# Side-chain variants of a minibinder against a bacterial HEPN domain-containing protein

The target was a bacterial HEPN domain-containing protein.

Target sequence: MPATDADLRHKVMQWLSYGEEDLQLARHGLTMKSAAPYRLIAYHAQQCAEKHLKAFLVCNRVDFPFTHNLSRLVELCQTCRDWPDEFLDAEELTPYAVTTRYPGEDEPVSRQEAVRAIAIAEQTAALVHEALKQAGLRLSGSS

Starting binder sequence: MTAEEKKAKIAEIFEDYARHVDPEDPEAESKKRFLKRLKEYMILDFDEFPDDESQQNNLKRFKKLGIRLAREDGNEEAAKAVEAVEV

In silico complex, binder last:
Amino acid sequence: MPATDADLRHKVMQWLSYGEEDLQLARHGLTMKSAAPYRLIAYHAQQCAEKHLKAFLVCNRVDFPFTHNLSRLVELCQTCRDWPDEFLDAEELTPYAVTTRYPGEDEPVSRQEAVRAIAIAEQTAALVHEALKQAGLRLSGSS
Amino acid sequence: MTAEEKKAKIAEIFEDYARHVDPEDPEAESKKRFLKRLKEYMILDFDEFPDDESQQNNLKRFKKLGIRLAREDGNEEAAKAVEAVEV
């Protein structure tokens, strides 16, 4: 739990960095020549979105539960500001949060689903970065 | 509404959308599978919302999401069907 503004900025940057790593993995997963792991790609896209939403909440000092349900995180983000309607697209990623919840019960994830999941993660990341910039957070430097 | 009635509304939103997926769309079956999965996970995790107000807000958001998905798909009939669901 951050105690100072400098601690807060550090935690926000940590969440953003981890989310960007997830996005990079998802993008690289699409370049695999055969047996591309679309379920895992969609999972990492979901993780990118989740971590960006959490970064925004930390920046606004809003506590959040341990959850993979992006609808819960989106709801909390909406208590802080208005968002364009495409912000809601992040909630589509909720089913991808668990890659192996119950063996044999998951439906396959298509390439089209994985591509869309990456697009939503990119959109969510962009919206969060813009919101943080408007709140005065410096993404590349320290105070 | 009770939590069970709200879950029934979540089902109505995405099932009504799925009913209006164009059967001649080469992606129709993929879209229906996605909508079914989205519905199931949103219902499964609905109890994570801690109170009636949060549940009601989430239900309104699911309706708005359904409308947006349908319009992005260019499916105004599906959008109208979702919009008609009272939440």

The structures and binding effects described here, however plausible, were computed rather than measured.

## Asp45 to Gln

Against the target, the Asp45 to Gln variant was predicted to perform far better than the starting design. Both side chains, on the binder's second helix, rested against target Asn69. Elsewhere, binder Tyr41 gained a contact with target Val98 and binder Arg61 with target Val74, while binder Phe49 lost one with target Glu75.

Glutamine is longer than aspartate and uncharged, so the edit may have eased repulsion from a target face rich in acidic residues. This variant became the current lead.

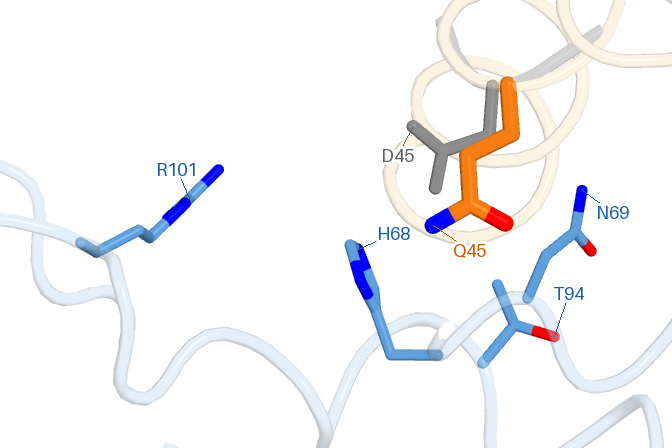
Binder Asp45 to Gln, with the old side chain in gray, the new one in orange, and target His68, Asn69, Thr94 and Arg101 in blue. Here and below, any dashes link polar atoms that lie close in one sampled model; the text goes by what most predictions agree on, which may be fewer bonds.

## Tyr41 to Lys

Tyr41 to Lys gave what was likely a far poorer binder than the current lead. The tyrosine, on the second helix, had lain against target Pro95 and Val98, whereas the lysine lay against target Glu92 in a shifted pose. Binder Arg37 lost its salt bridge to target Glu113, and binder Arg68 its packing against target Asp89. The new positive charge may have been drawn toward the acidic surface at the expense of the proline contact. Tyr41 was retained.

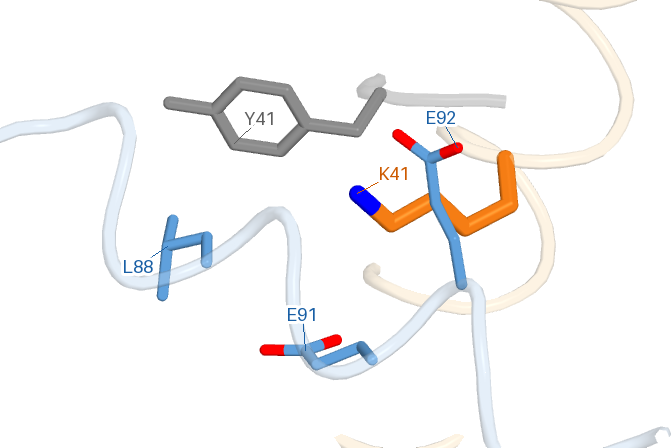
Binder Tyr41 to Lys near target Leu88, Glu91 and Glu92, with the old binder laid onto the new pose.

## Ser54 to Ala

With Ser54 to Ala, on the third helix, predicted binding worsened. The serine hydroxyl had formed a hydrogen bond with target Glu75, which the alanine only grazed. A new contact between binder Leu44 and target Tyr102 apparently did not make up for the missing bond, and the serine stayed.

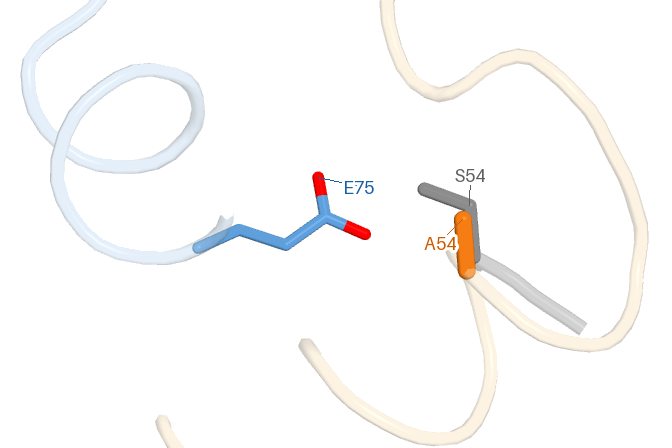
Binder Ser54 to Ala beside target Glu75.

## Leu65 to Phe

For Leu65 to Phe, the prediction was greatly weakened binding relative to the current lead. The leucine had reached from the third helix to target Leu88, making a nonpolar contact amid many charges. The variant could not be placed reliably on the target, so its contacts were unknown. A larger, rigid ring may not have fitted the space, and the edit was dropped.

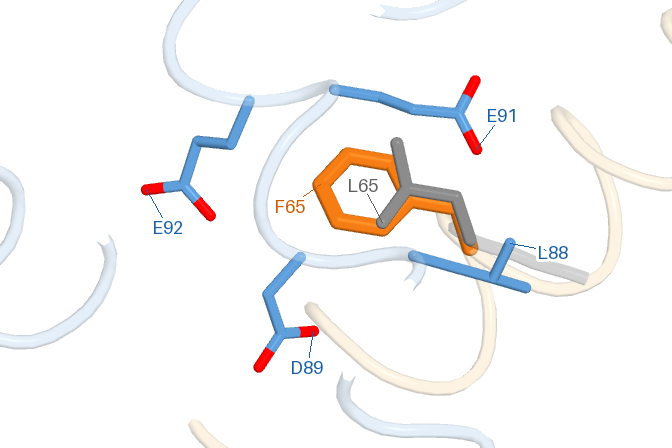
Binder Leu65 to Phe with target Leu88, Asp89, Glu91 and Glu92.

## Glu48 to His

The Glu48 to His variant was predicted to perform far worse than the current lead. The glutamate, at the end of the second helix, had only brushed target Thr67 and Asn69, yet with histidine no dependable binding arrangement emerged. Such light contacts did not explain so large a loss. The lead kept Glu48.

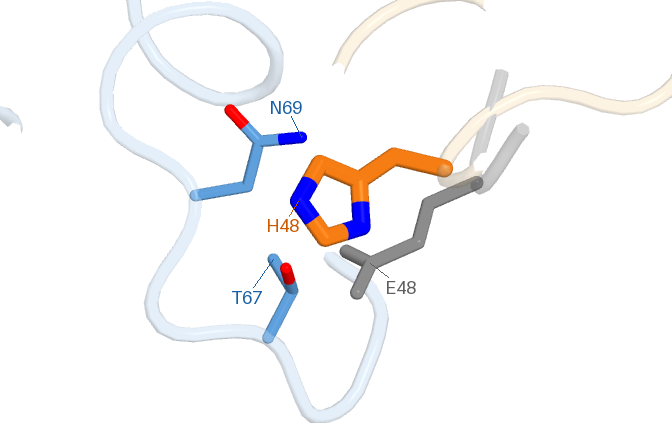
Binder Glu48 to His near target Thr67 and Asn69, with the variant laid onto the earlier design's pose.

## Ser30 to His

Changing Ser30 to His was expected to make a much poorer binder than the current lead. The serine, on the second helix, had made only glancing contact with target Ser110 and Glu113, and the variant's position on the target was uncertain. The bulkier ring may have crowded this edge of the interface, although no contact established that. The edit was set aside.

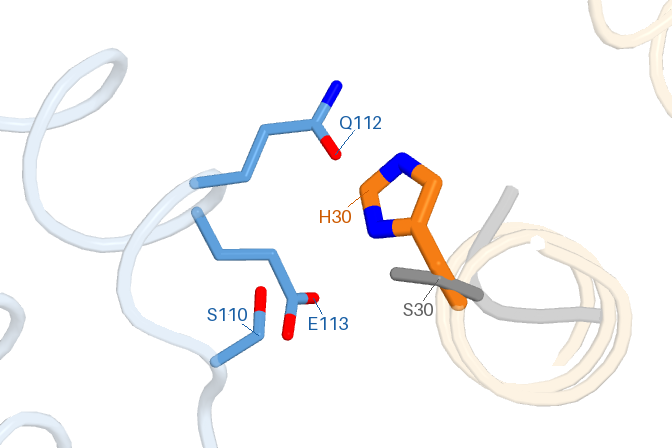
Binder Ser30 to His with target Ser110, Gln112 and Glu113.

## Glu48 to Lys

The consequence of Glu48 to Lys was a steep fall in predicted binding. As with histidine, the glutamate's faint contacts with target Thr67 and Asn69 gave way to a complex too uncertain to interpret. Both replacements removed a carboxylate, which suggested that its charge or its ability to accept hydrogen bonds mattered more than those contacts implied. Glu48 again remained.

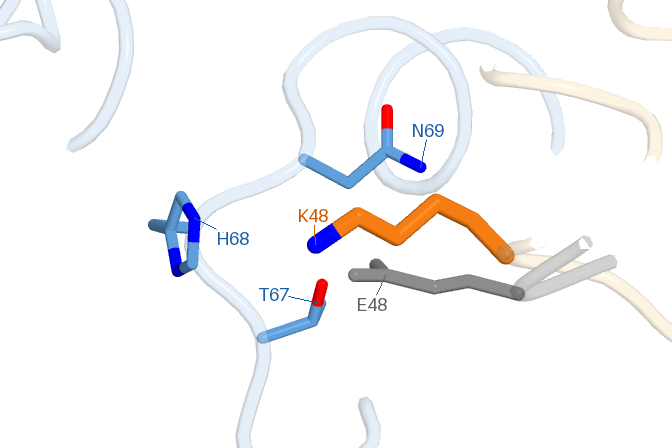
Binder Glu48 to Lys near target Thr67, His68 and Asn69, with the variant laid onto the earlier design's pose.

## Arg68 to Lys

For Arg68 to Lys, computed binding was much weaker than that of the current lead. The arginine, on the third helix, had stretched across target Asp85, Glu86 and Asp89, forming a salt bridge with the last. Lysine preserved the bridge but none of the packing. Binder Arg61 also lost contact with target Val74, and binder Leu65 with target Leu88.

Positive charge alone thus seemed insufficient. Arginine's broad, flat guanidinium group can cover more of an acidic patch than lysine's compact amino group, and Arg68 was kept.

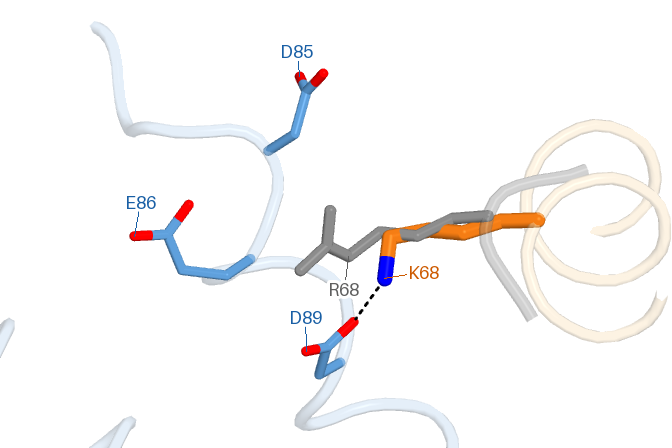
Binder Arg68 to Lys with target Asp85, Glu86 and Asp89.

## Phe49 to Thr

The Phe49 to Thr variant was predicted to perform on par with the current lead. From the loop between the second and third helices, the phenylalanine had leaned on target Ser71 and Arg72, while threonine scarcely reached target Glu75. Binder Pro50 lost its contact with target Arg72, and binder Asn58 its hydrogen bond to target Glu75. The contacts did not explain why these losses cost so little, and Phe49 stayed.

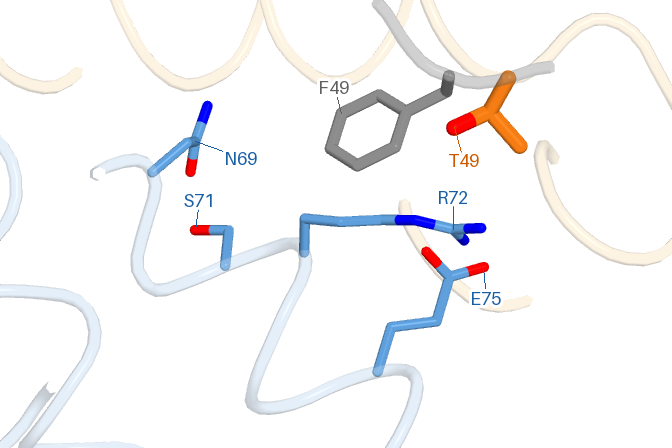
Binder Phe49 to Thr with target Asn69, Ser71, Arg72 and Glu75.

## Met42 to Leu

Met42 to Leu yielded a better predicted binder than the current lead. The methionine, on the second helix, had skimmed target Ser71 and Glu91, and leucine sat just as lightly against target Ser71 and Thr94. Binder Arg37 lost its salt bridge to target Glu113.

These changes offered no clear reason for the gain, though leucine is less flexible and may have been easier to hold in place. The variant, carrying Gln45 and Leu42, became the current lead.

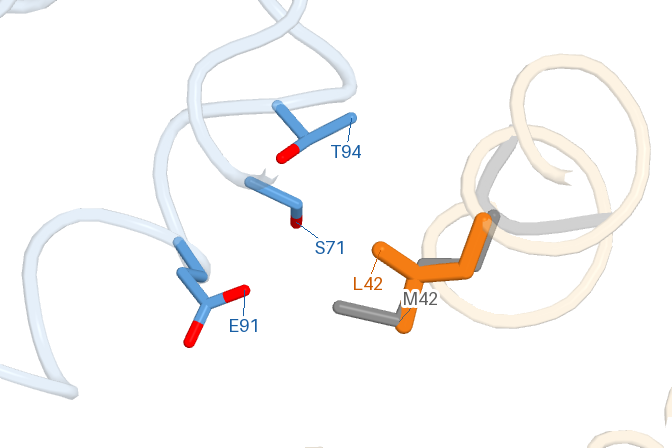
Binder Met42 to Leu with target Ser71, Glu91 and Thr94.

## Asn58 to Phe

With Asn58 to Phe, on the third helix, modelled binding worsened sharply. The asparagine's hydrogen bond to target Glu75 was exchanged for a ring contact with target Ser71. Binder Ser54 lost its own bond to that glutamate, and binder Pro50 and Arg61 parted from target Arg72 and Val74, respectively.

In return, binder Arg37 bonded to the backbone of target Pro108 and paired with target Glu113, and binder Gln45 met target Thr94. Depriving the target's Glu75 of two polar partners probably outweighed these gains, and the edit was not kept.

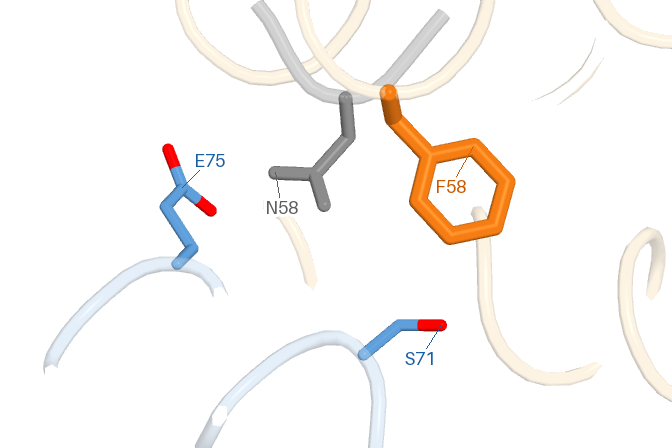
Binder Asn58 to Phe beside target Ser71 and Glu75.

## Pro50 to Trp

The prediction for Pro50 to Trp was far weaker binding than in the current lead. The loop proline had rested on target Arg72, and the tryptophan variant had no well-defined bound position. Proline restricts the backbone, so a large replacement could have loosened the loop or crowded the target. Pro50 was retained.

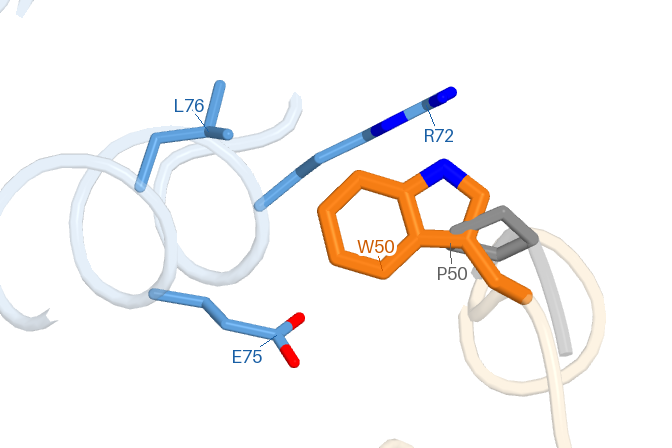
Binder Pro50 to Trp with target Arg72, Glu75 and Leu76.

## Gln45 to Glu

Against the target, the Gln45 to Glu variant was expected to perform far worse than the current lead. Glutamine had contacted target Asn69, but glutamate gave no trustworthy model of the complex. The two have nearly the same shape, and aspartate had also fared much worse than glutamine, so negative charge was a likelier liability here than length. Gln45 was carried forward.

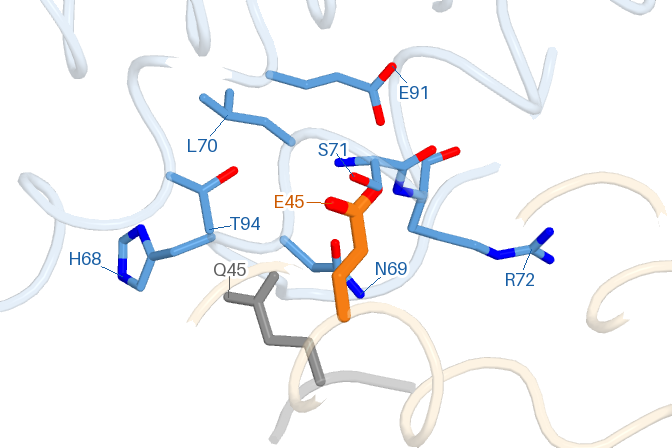
Binder Gln45 to Glu near target Asn69, Ser71, Glu91 and Thr94, with the variant laid onto the earlier design's pose.

## Tyr41 to Glu

Tyr41 to Glu was predicted to make a better binder than the current lead. Glutamate gave up the tyrosine's contact with target Val98, stayed against target Pro95 and added a salt bridge to target Arg101. Binder Arg37 regained its bridge to target Glu113, and binder Leu42 settled onto target Thr94.

Lysine at this position had been strongly disfavored in an earlier lead. Together, the results suggested that the local positive charge of target Arg101 mattered more here than the overall acidity of the surface. Glu41 joined Leu42 and Gln45 in the current lead.

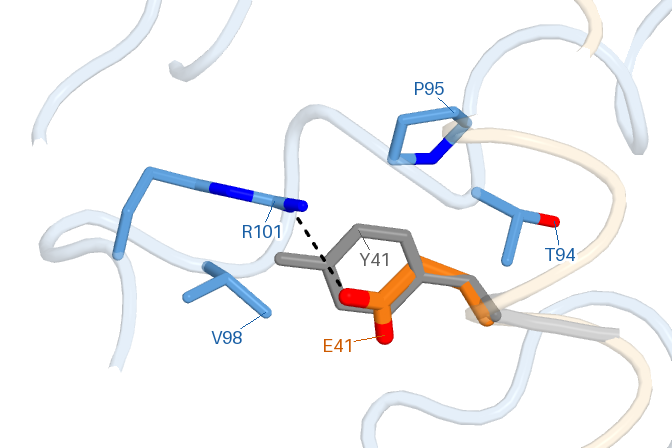
Binder Tyr41 to Glu with target Thr94, Pro95, Val98 and Arg101.

## Glu72 to Asn

With Glu72 to Asn, on the third helix, predicted binding held. The glutamate had formed a salt bridge with target Arg116 while lying near the like charge of target Asp89. Asparagine hardly engaged either, and binder Leu65 lost its contact with target Leu88. Removing an attraction and a repulsion together may have left little net change. The lead kept Glu72.

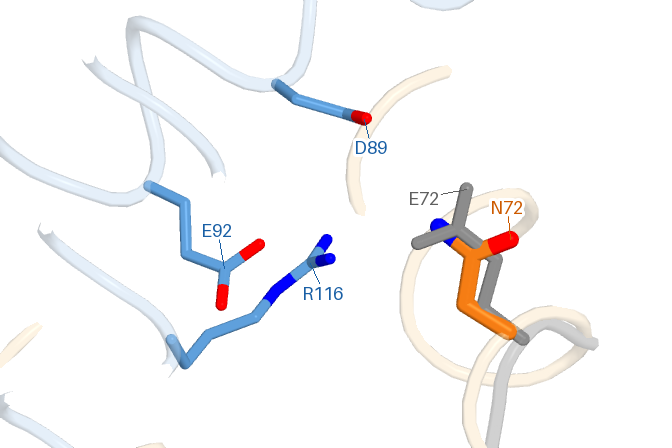
Binder Glu72 to Asn with target Asp89, Glu92 and Arg116.

## Phe34 to His

For Phe34 to His, computed binding was essentially unchanged from the current lead. Both rings, on the second helix, lay against target Glu92, Pro95 and Tyr96. Histidine added hydrogen bonds to the target's Glu92 backbone, Tyr96 and Glu113, and binder Ser30 also bonded to target Glu113. The new bonds may only have repaid the cost of taking polar groups out of water. Phe34 remained.

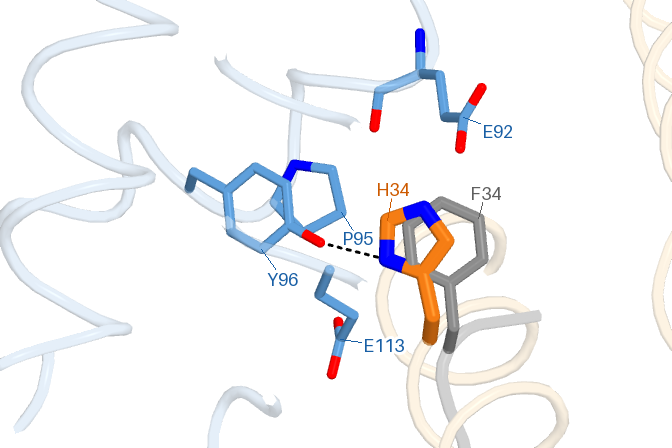
Binder Phe34 to His with target Glu92, Pro95, Tyr96 and Glu113.

## Leu38 to Phe

The Leu38 to Phe variant was predicted to perform far worse than the current lead. The leucine, on the second helix, had rested on target Pro95, and the ring reached target Glu91 and Glu92 as well. Binder Phe34 gained contact with target Glu113, but binder Leu42 left target Thr94, and binder Arg61 traded its packing against target Val74 and Glu91 for Glu75. The added bulk probably disturbed its neighbors' fit, and the edit was dropped.

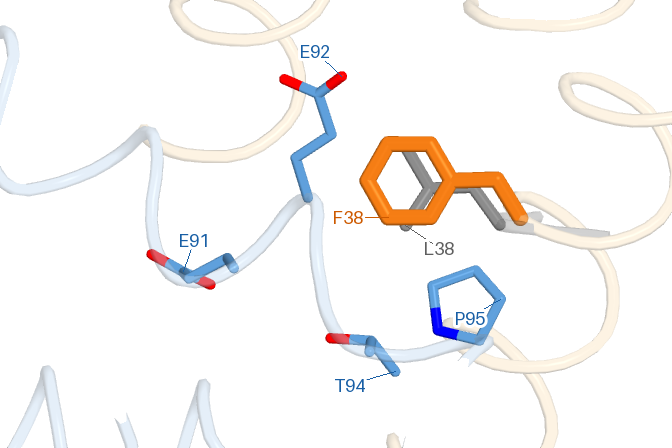
Binder Leu38 to Phe with target Glu91, Glu92, Thr94 and Pro95.

## The final design

The best design combined Asp45 to Gln, Met42 to Leu and Tyr41 to Glu, all on the second helix. Its interface was modelled with confidence, and it was predicted to bind far better than the starting design.

Final binder sequence: MTAEEKKAKIAEIFEDYARHVDPEDPEAESKKRFLKRLKEELILQFDEFPDDESQQNNLKRFKKLGIRLAREDGNEEAAKAVEAVEV

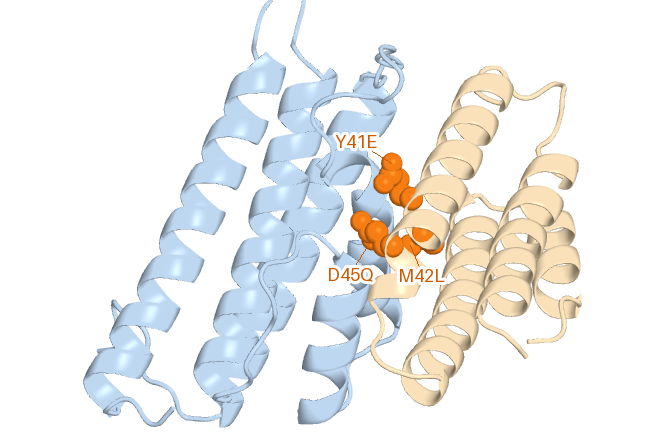
The whole final complex, with the target in pale blue, the binder in pale orange and the side chains that differ from the start as orange spheres.

## What this target wants from a binder

On the binder's second helix, the predictions favored matching charge locally: glutamate at 41 to pair with target Arg101 while touching Pro95, and neutral glutamine at 45 against target Asn69. Leucine was preferred to phenylalanine at 38 and to methionine at 42. Glutamate was favored at 48, where in the final model it formed hydrogen bonds with target Thr67 and Asn69.

In the loop and third helix, they favored proline at 50 against target Arg72, small hydrogen-bond donors at 54 and 58 for target Glu75, leucine at 65 against target Leu88, and arginine at 68 across target Asp85, Glu86 and Asp89. Binder Arg37 formed salt bridges with target Glu107 and Glu113, and binder Arg61 with target Glu91, although neither arginine was varied. Binder positions 34, 49 and 72 each tolerated the one alternative tried.

The predictions disfavored larger rings at binder positions 30, 38, 50, 58 and 65, an acid at 45, lysine at 41, 48 or 68, histidine at 48, and loss of the hydroxyl at 54.